An aspartate beside a run of valines is the most distinctive residue of this site, a negative charge on a largely hydrophobic stretch of strands and loops. It belongs to a murein hydrolase activator of the EnvC family from an unclassified Frigoribacterium, and the binder was a nanobody.

Target, possibly a single domain of the protein: MWAWPVASPHPVVRPFVGPPNPWSPGHRGIDVGTTEGSVVTAPDDGVVHFAGVVVDRPVLSIAHSGGVLSSFEPVVADVSKGDVVTRGQTVGVLVPGHCSDRPCLHVGARIDGEYVSPLLFLGGMEPSVLLPTRPR

Starting nanobody: QVQLAETGGGLVQPGGARTLSCAASESVSSLLRIGWYRQAPGKPRELVAEIFRIGLTIYGDSLKGRFTISRDNAANTVNLQMNNLAPEDTALYYCNAMARSGGGFQTYWGQGTQVTVSS

All structures and binding effects here were computed, not measured. Numbering runs sequentially along each chain. A script made each round's edits on the best design so far, which was also the basis for comparison. Edited residues are always the binder's, and the residues they touch are the target's.

## Round 1: positions 54 and 105

The edits were isoleucine 54 to leucine in CDR2 and phenylalanine 105 to tyrosine in CDR3. Ile54 had touched the target's Val53 and Val76, while Phe105 lay against Asp78, Thr90, Gly92 and Val93.

Our calculations indicated that the pair was roughly neutral toward complex formation, so the starting design stayed. Leu54 added Gly52, and Tyr105 reached Val39 and hydrogen bonded to Asp78 and the Gly92 backbone. Losses elsewhere, including the hydrogen bond from binder Arg53 to the Asp78 backbone, may have offset these gains.

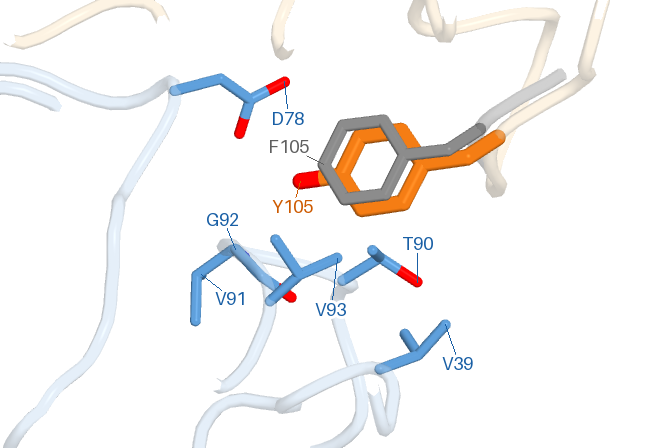
Phenylalanine 105 to tyrosine, with the old side chain gray, the new one orange, and target residues including Asp78, Thr90 and Gly92 blue. Dashes in these pictures mark polar contacts in a single prediction; the description keeps to bonds found in a majority of the models.

## Round 2: positions 100 and 105

Arginine 100 to lysine, in CDR3, came with phenylalanine 105 to leucine. Arg100 had formed a salt bridge with Asp78 and a hydrogen bond to the Thr90 backbone, and Phe105 touched both residues.

The complex was predicted to form far less readily, and no reliable pose emerged. Lysine keeps the charge but lacks arginine's broad hydrogen-bonding head, while leucine lacks a flat ring. Either loss could have mattered.

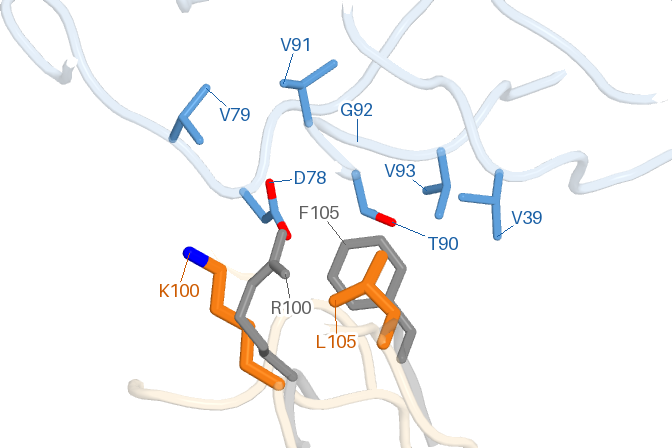
Arginine 100 to lysine and phenylalanine 105 to leucine, with target Asp78, Thr90 and Val93.

## Round 3: positions 52 and 105

Phenylalanine 52 to alanine, in CDR2, accompanied phenylalanine 105 to tyrosine. Phe52 had rested on Val76 and Val95, and Phe105 on the patch around Gly92.

Predicted affinity fell steeply, leaving the binder without a convincing placement. Since Tyr105 was tolerated in round 1, the likelier cause was alanine leaving the valines uncovered.

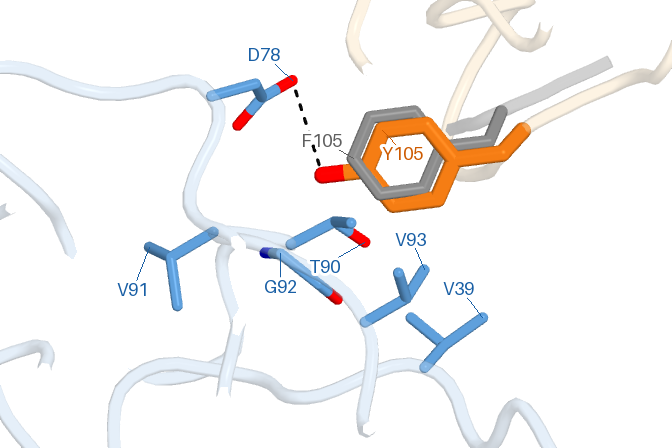
Phenylalanine 105 to tyrosine, near target Asp78, Thr90 and Gly92.

## Round 4: positions 32 and 104

This round tried leucine 32 to phenylalanine in CDR1 and glycine 104 to histidine in CDR3. Leu32 had contacted Asp78 and Val93, whereas Gly104 only grazed Thr90.

The edits neither helped nor hurt predicted binding appreciably and were not kept. Phe32 extended onto Val76 and Ala77, His104 still only brushed Thr90, and binder Arg53 traded its backbone hydrogen bond for a salt bridge with Asp78. Broader contact alone was apparently not enough.

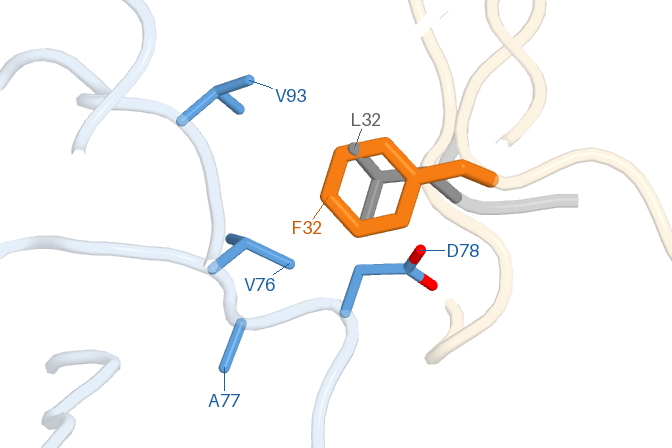
Leucine 32 to phenylalanine, with target Val76, Ala77, Asp78 and Val93.

## Round 5: positions 100 and 105

Arginine 100 to lysine was paired with phenylalanine 105 to tyrosine. Both original residues had touched Asp78 and Thr90.

Our calculations indicated that this strongly disfavored complex formation, and they gave no dependable pose. Given the earlier tolerance of Tyr105, suspicion fell on lysine, which may be unable to engage Asp78 and the Thr90 backbone at once.

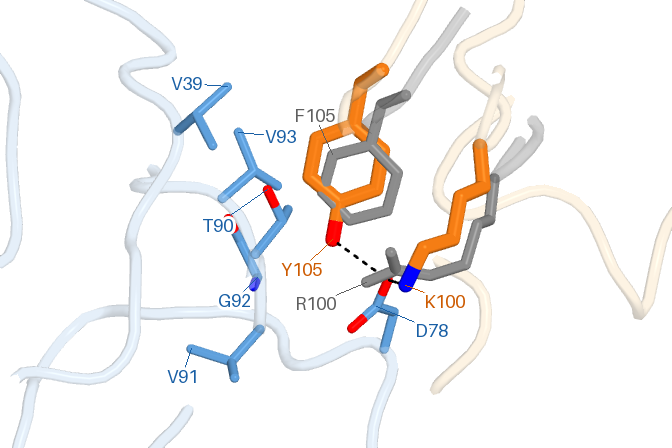
Arginine 100 to lysine and phenylalanine 105 to tyrosine, beside target Asp78 and Thr90.

## Round 6: positions 100 and 105

Next came arginine 100 to histidine with phenylalanine 105 to tyrosine, altering the salt bridge partner of Asp78 and the ring over Gly92.

The complex was expected to form much less readily, and its geometry was uncertain. Histidine is shorter than arginine and mostly uncharged, so it probably could not maintain the bridge.

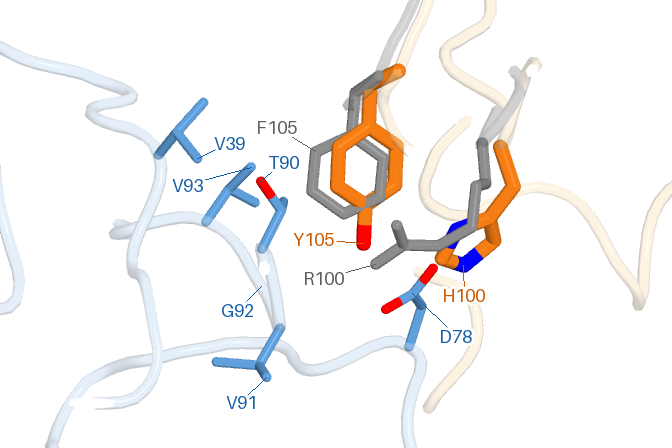
Arginine 100 to histidine and phenylalanine 105 to tyrosine, laid onto the earlier design's pose near target Asp78 and Thr90.

## Round 7: positions 56 and 103

The edits were leucine 56 to lysine in CDR2 and glycine 103 to leucine in CDR3. Leu56 had leaned on the target's Pro58, and the Gly103 backbone hydrogen bonded to Thr90.

Computed affinity dropped sharply, with no trustworthy pose. Lysine may have put a charge against a nonpolar surface, or leucine may have suited the polar surroundings of Thr90 poorly.

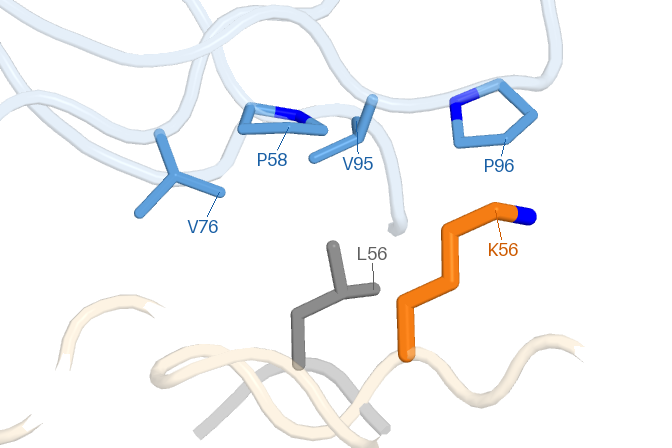
Leucine 56 to lysine, with target Pro58, Val76 and Val95.

## Round 8: positions 32 and 53

Leucine 32 to lysine came with arginine 53 to asparagine in CDR2. Leu32 had touched Asp78 and Val93, and Arg53 lay against Asp78, hydrogen bonding to its backbone.

The pair badly hurt predicted binding, and the binder found no settled position. Lysine near an aspartate sounds attractive, but it could have cost hydrophobic contact with Val93. Asparagine also gave up arginine's reach and charge.

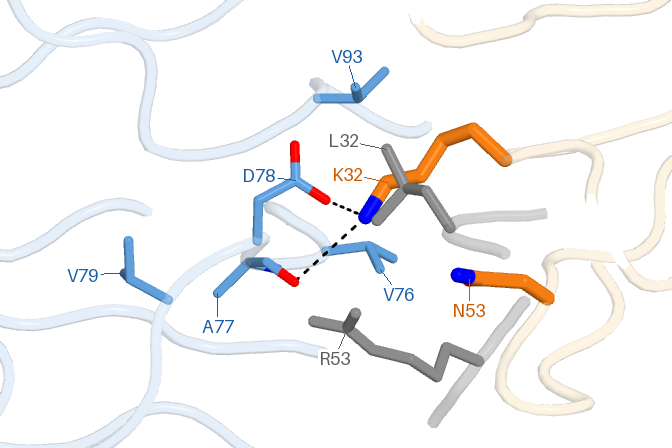
Leucine 32 to lysine and arginine 53 to asparagine, around target Asp78 and Val93.

## Round 9: positions 52 and 103

Phenylalanine 52 to isoleucine was combined with glycine 103 to asparagine. Phe52 had covered Val76 and Val95, and Gly103 bonded to Thr90 through its backbone.

Our calculations indicated that complex formation was heavily disfavored, with no credible pose. Together with round 3, this suggested that position 52 needs a broad ring, although Asn103 may have contributed.

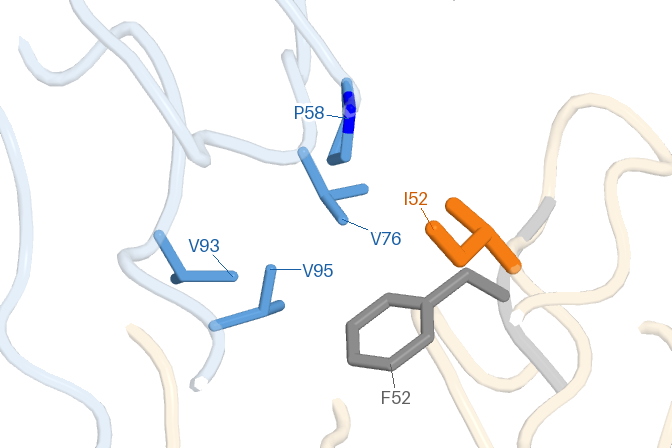
Phenylalanine 52 to isoleucine, with target Val76, Val93 and Val95.

## Round 10: positions 56 and 105

Leucine 56 to glutamine and phenylalanine 105 to leucine changed the residues resting on Pro58 and the Gly92 patch, respectively.

The modelled complex formed far less readily and had no well-defined arrangement. One edit added polarity and the other removed a ring, so both plausibly weakened hydrophobic packing.

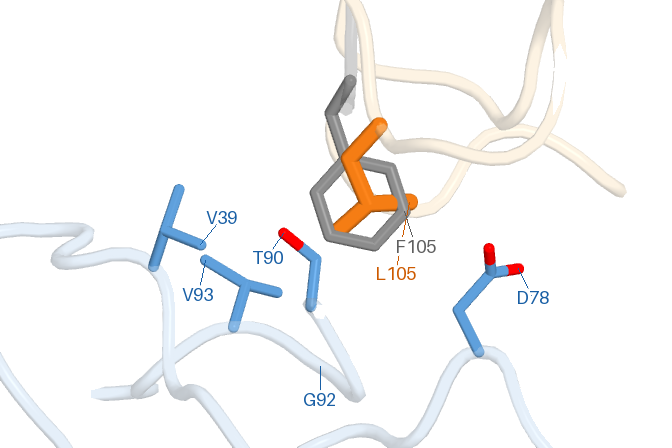
Phenylalanine 105 to leucine, near target Thr90, Gly92 and Val93.

## Round 11: positions 32 and 104

Leucine 32 to phenylalanine was tried with glycine 104 to aspartate. Leu32 had sat against Asp78 and Val93, and Gly104 hardly met Thr90.

Predicted affinity rose, and this became the best design so far. Phe32 again added Val76 and Ala77, while Asp104 hydrogen bonded to Thr90. Binder Arg53 switched to a salt bridge with Asp78, Phe52 and Met98 reached target Val93, and Gly103 lost its hydrogen bond.

The only difference from round 4 was aspartate instead of histidine, so position 104 mattered, perhaps because a carboxylate readily accepts a bond from threonine. Whether Phe32 was also needed went untested.

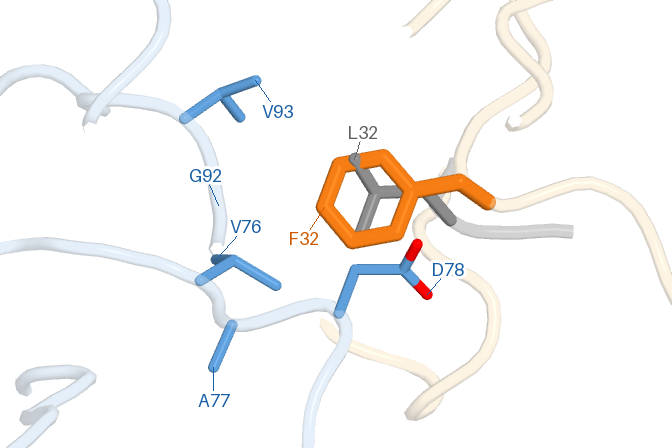
Leucine 32 to phenylalanine, against target Val76, Ala77, Asp78 and Val93.

## Round 12: positions 100 and 105

On this new background came arginine 100 to lysine and phenylalanine 105 to isoleucine. Arg100 still linked Asp78 with Thr90, and Phe105 now also touched Val39.

The edits greatly hurt computed binding, and no pose could be trusted. Lysine was already suspect, and branched isoleucine probably lies less flat than a ring.

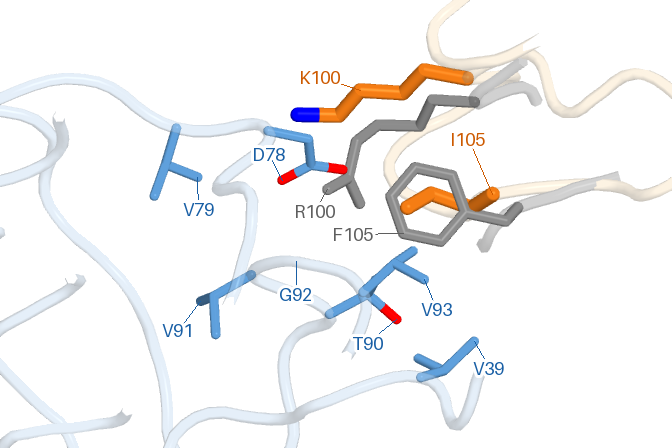
Arginine 100 to lysine and phenylalanine 105 to isoleucine, with target Val39, Asp78 and Thr90.

## Round 13: positions 53 and 105

Arginine 53 to asparagine accompanied phenylalanine 105 to lysine. Arg53 had been salt bridged to Asp78, while Phe105 spanned Val39, Asp78, Thr90, Gly92 and Val93.

Our calculations indicated that these edits strongly disfavored the complex, leaving its structure unresolved. Removing a charge partner or placing lysine among valines could each explain that.

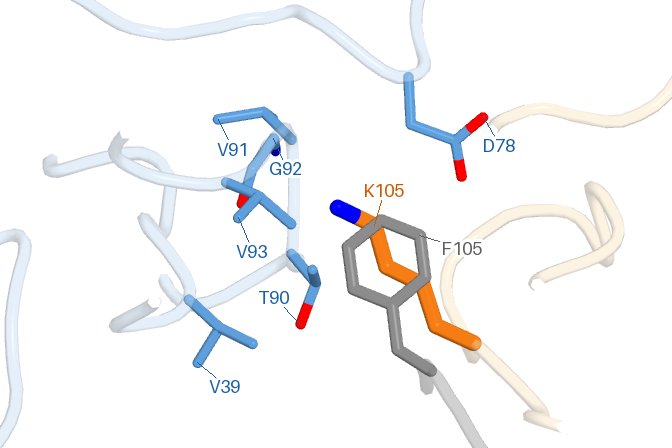
Phenylalanine 105 to lysine, near target Val39, Asp78 and Val93.

## Round 14: positions 56 and 105

The edits were leucine 56 to isoleucine, at the Pro58 contact, and phenylalanine 105 to glycine, over the Gly92 patch.

The complex was predicted to form much less readily, without a clear pose. Deleting the whole ring seemed a likelier cause than exchanging leucine for its isomer.

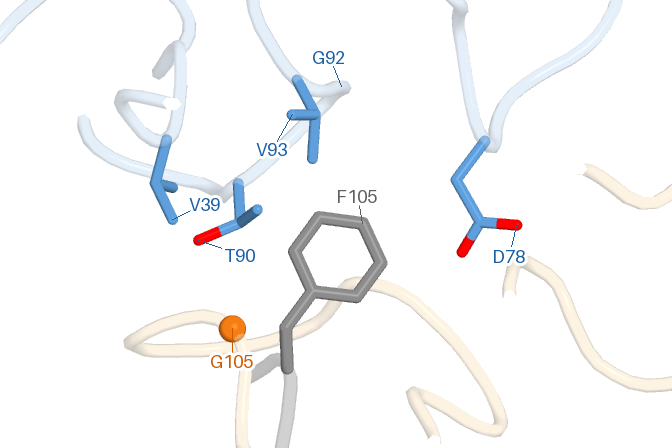
Phenylalanine 105 to glycine, with target Val39, Gly92 and Val93.

## Round 15: positions 58 and 103

Isoleucine 58 to valine, in CDR2, came with glycine 103 to arginine. Ile58 had touched Pro96, and by now Gly103 only skimmed Thr90.

Modelled affinity rose, and both edits were carried forward. Val58 contacted Val95 as well as Pro96. Arg103 hydrogen bonded to Thr86 and the Arg87 backbone, lay along Gln89, and bonded to Thr90 through its own backbone.

Arginine's length may have reached polar partners that leucine and asparagine could not, though neither edit was tested alone. The gain came despite binder Asp61 approaching the like-charged target Glu36.

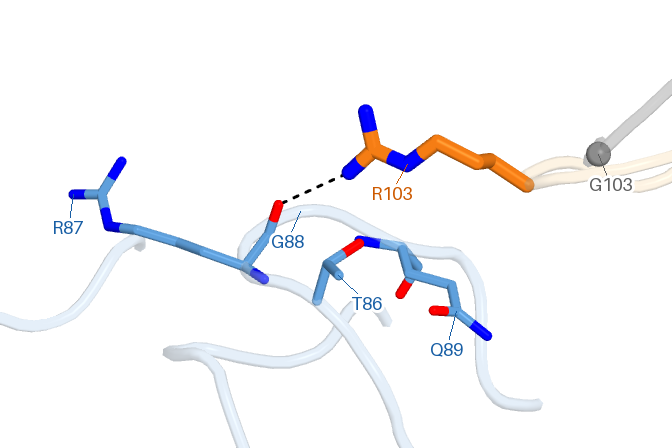
Glycine 103 to arginine, beside target Thr86, Arg87, Gly88 and Gln89.

## Round 16: positions 100 and 105

Arginine 100 to histidine was paired with phenylalanine 105 to isoleucine. Both old residues had remained in contact with Asp78 and Thr90.

This severely hurt predicted binding and yielded no reliable pose. The added CDR3 contacts apparently could not compensate for losing the salt bridge and ring together.

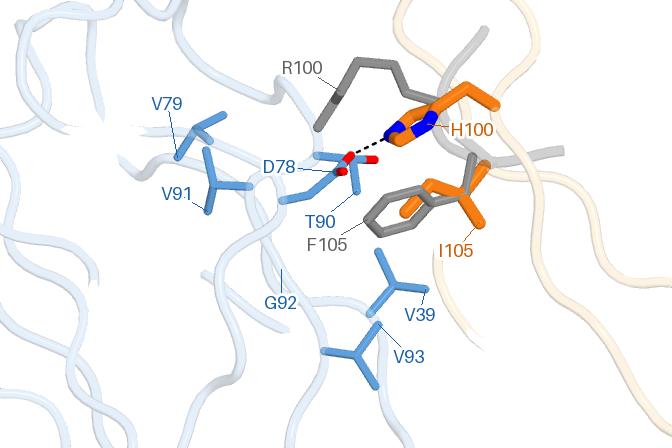
Arginine 100 to histidine and phenylalanine 105 to isoleucine, near target Asp78, Thr90 and Gly92.

## Round 17: positions 34 and 56

This round combined isoleucine 34 to methionine in CDR1 with leucine 56 to tyrosine. Ile34 had no consistent target contact, and Leu56 touched only Pro58.

Our calculations indicated that the pair favored complex formation, making it the best design so far. Tyr56 spread across Pro58, Val76 and Val95, and binder Asp61 was no longer close to target Glu36. The ring's wider coverage was a plausible reason, though Met34, still without steady contact, could have acted indirectly.

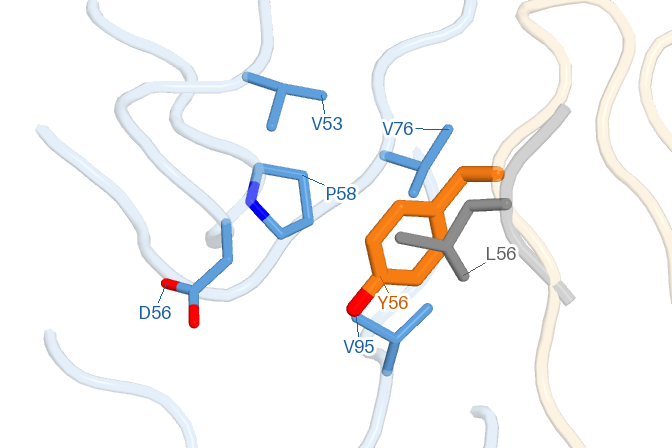
Leucine 56 to tyrosine, with target Pro58, Val76 and Val95.

## Round 18: positions 32 and 52

Phenylalanine 32 to tyrosine came with phenylalanine 52 to valine. Phe32 had covered Val76, Ala77, Asp78 and Val93, and Phe52 touched Val76, Val93 and Val95.

The complex was expected to form far less readily, and no convincing pose was found. Valine fitted the pattern of smaller residues faring poorly at 52, although burying the Tyr32 hydroxyl might also have been costly.

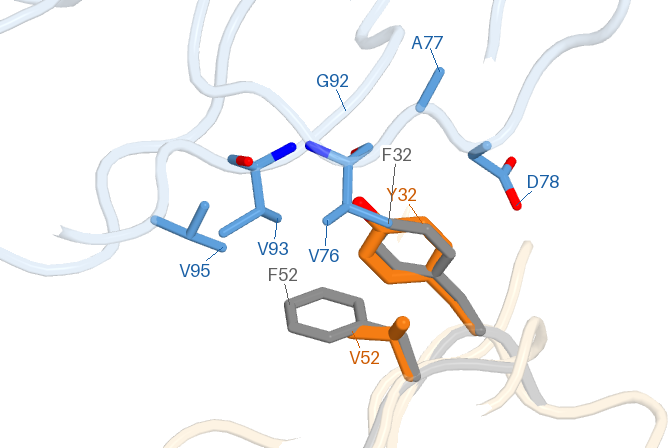
Phenylalanine 32 to tyrosine and phenylalanine 52 to valine, laid onto the earlier design's pose near target Val76, Asp78 and Val93.

## What the target wants

The best design overall came from round 17 and carried Phe32, Met34, Tyr56, Val58, Arg103 and Asp104. It was predicted to bind far better than the start, with a confidently modelled interface.

Final nanobody: QVQLAETGGGLVQPGGARTLSCAASESVSSLFRMGWYRQAPGKPRELVAEIFRIGYTVYGDSLKGRFTISRDNAANTVNLQMNNLAPEDTALYYCNAMARSGRDFQTYWGQGTQVTVSS

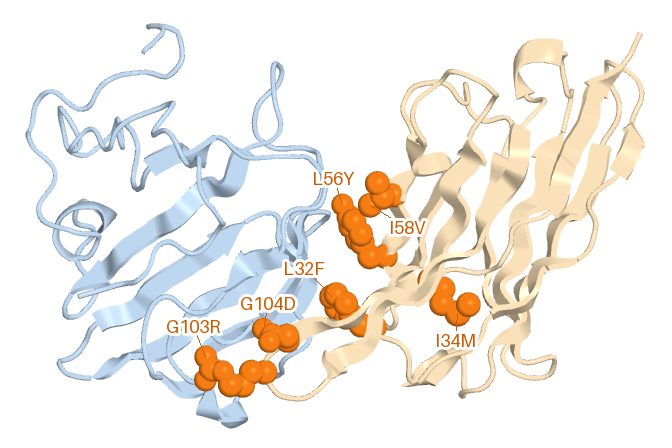
The final complex, with the target pale blue, the binder pale orange, and side chains that differ from the start as orange spheres.

The predictions favored aromatic cover for the target's valines. Binder Phe32, Phe52 and Tyr56 converged on Val76 and shared Val93, Val95 and Pro58 among them, with smaller hydrophobic residues at 54 and 58 alongside. Position 105 favored a ring over Gly92, with tyrosine apparently tolerated in place of phenylalanine.

For the polar parts, the predictions favored arginines at binder positions 53 and 100, both paired with target Asp78, and a further arginine at 103 reaching the Thr86 to Thr90 loop. Aspartate was preferred to histidine at 104, though in the final model it simply rested against Thr90.

Since every edit came in a pair, individual blame remains an inference. The predictions argued most consistently against replacing Arg100, even with lysine, and against losing the rings at 52 and 105. More tentatively, they discouraged asparagine at 53, lysine at 32, and lysine or glutamine at 56.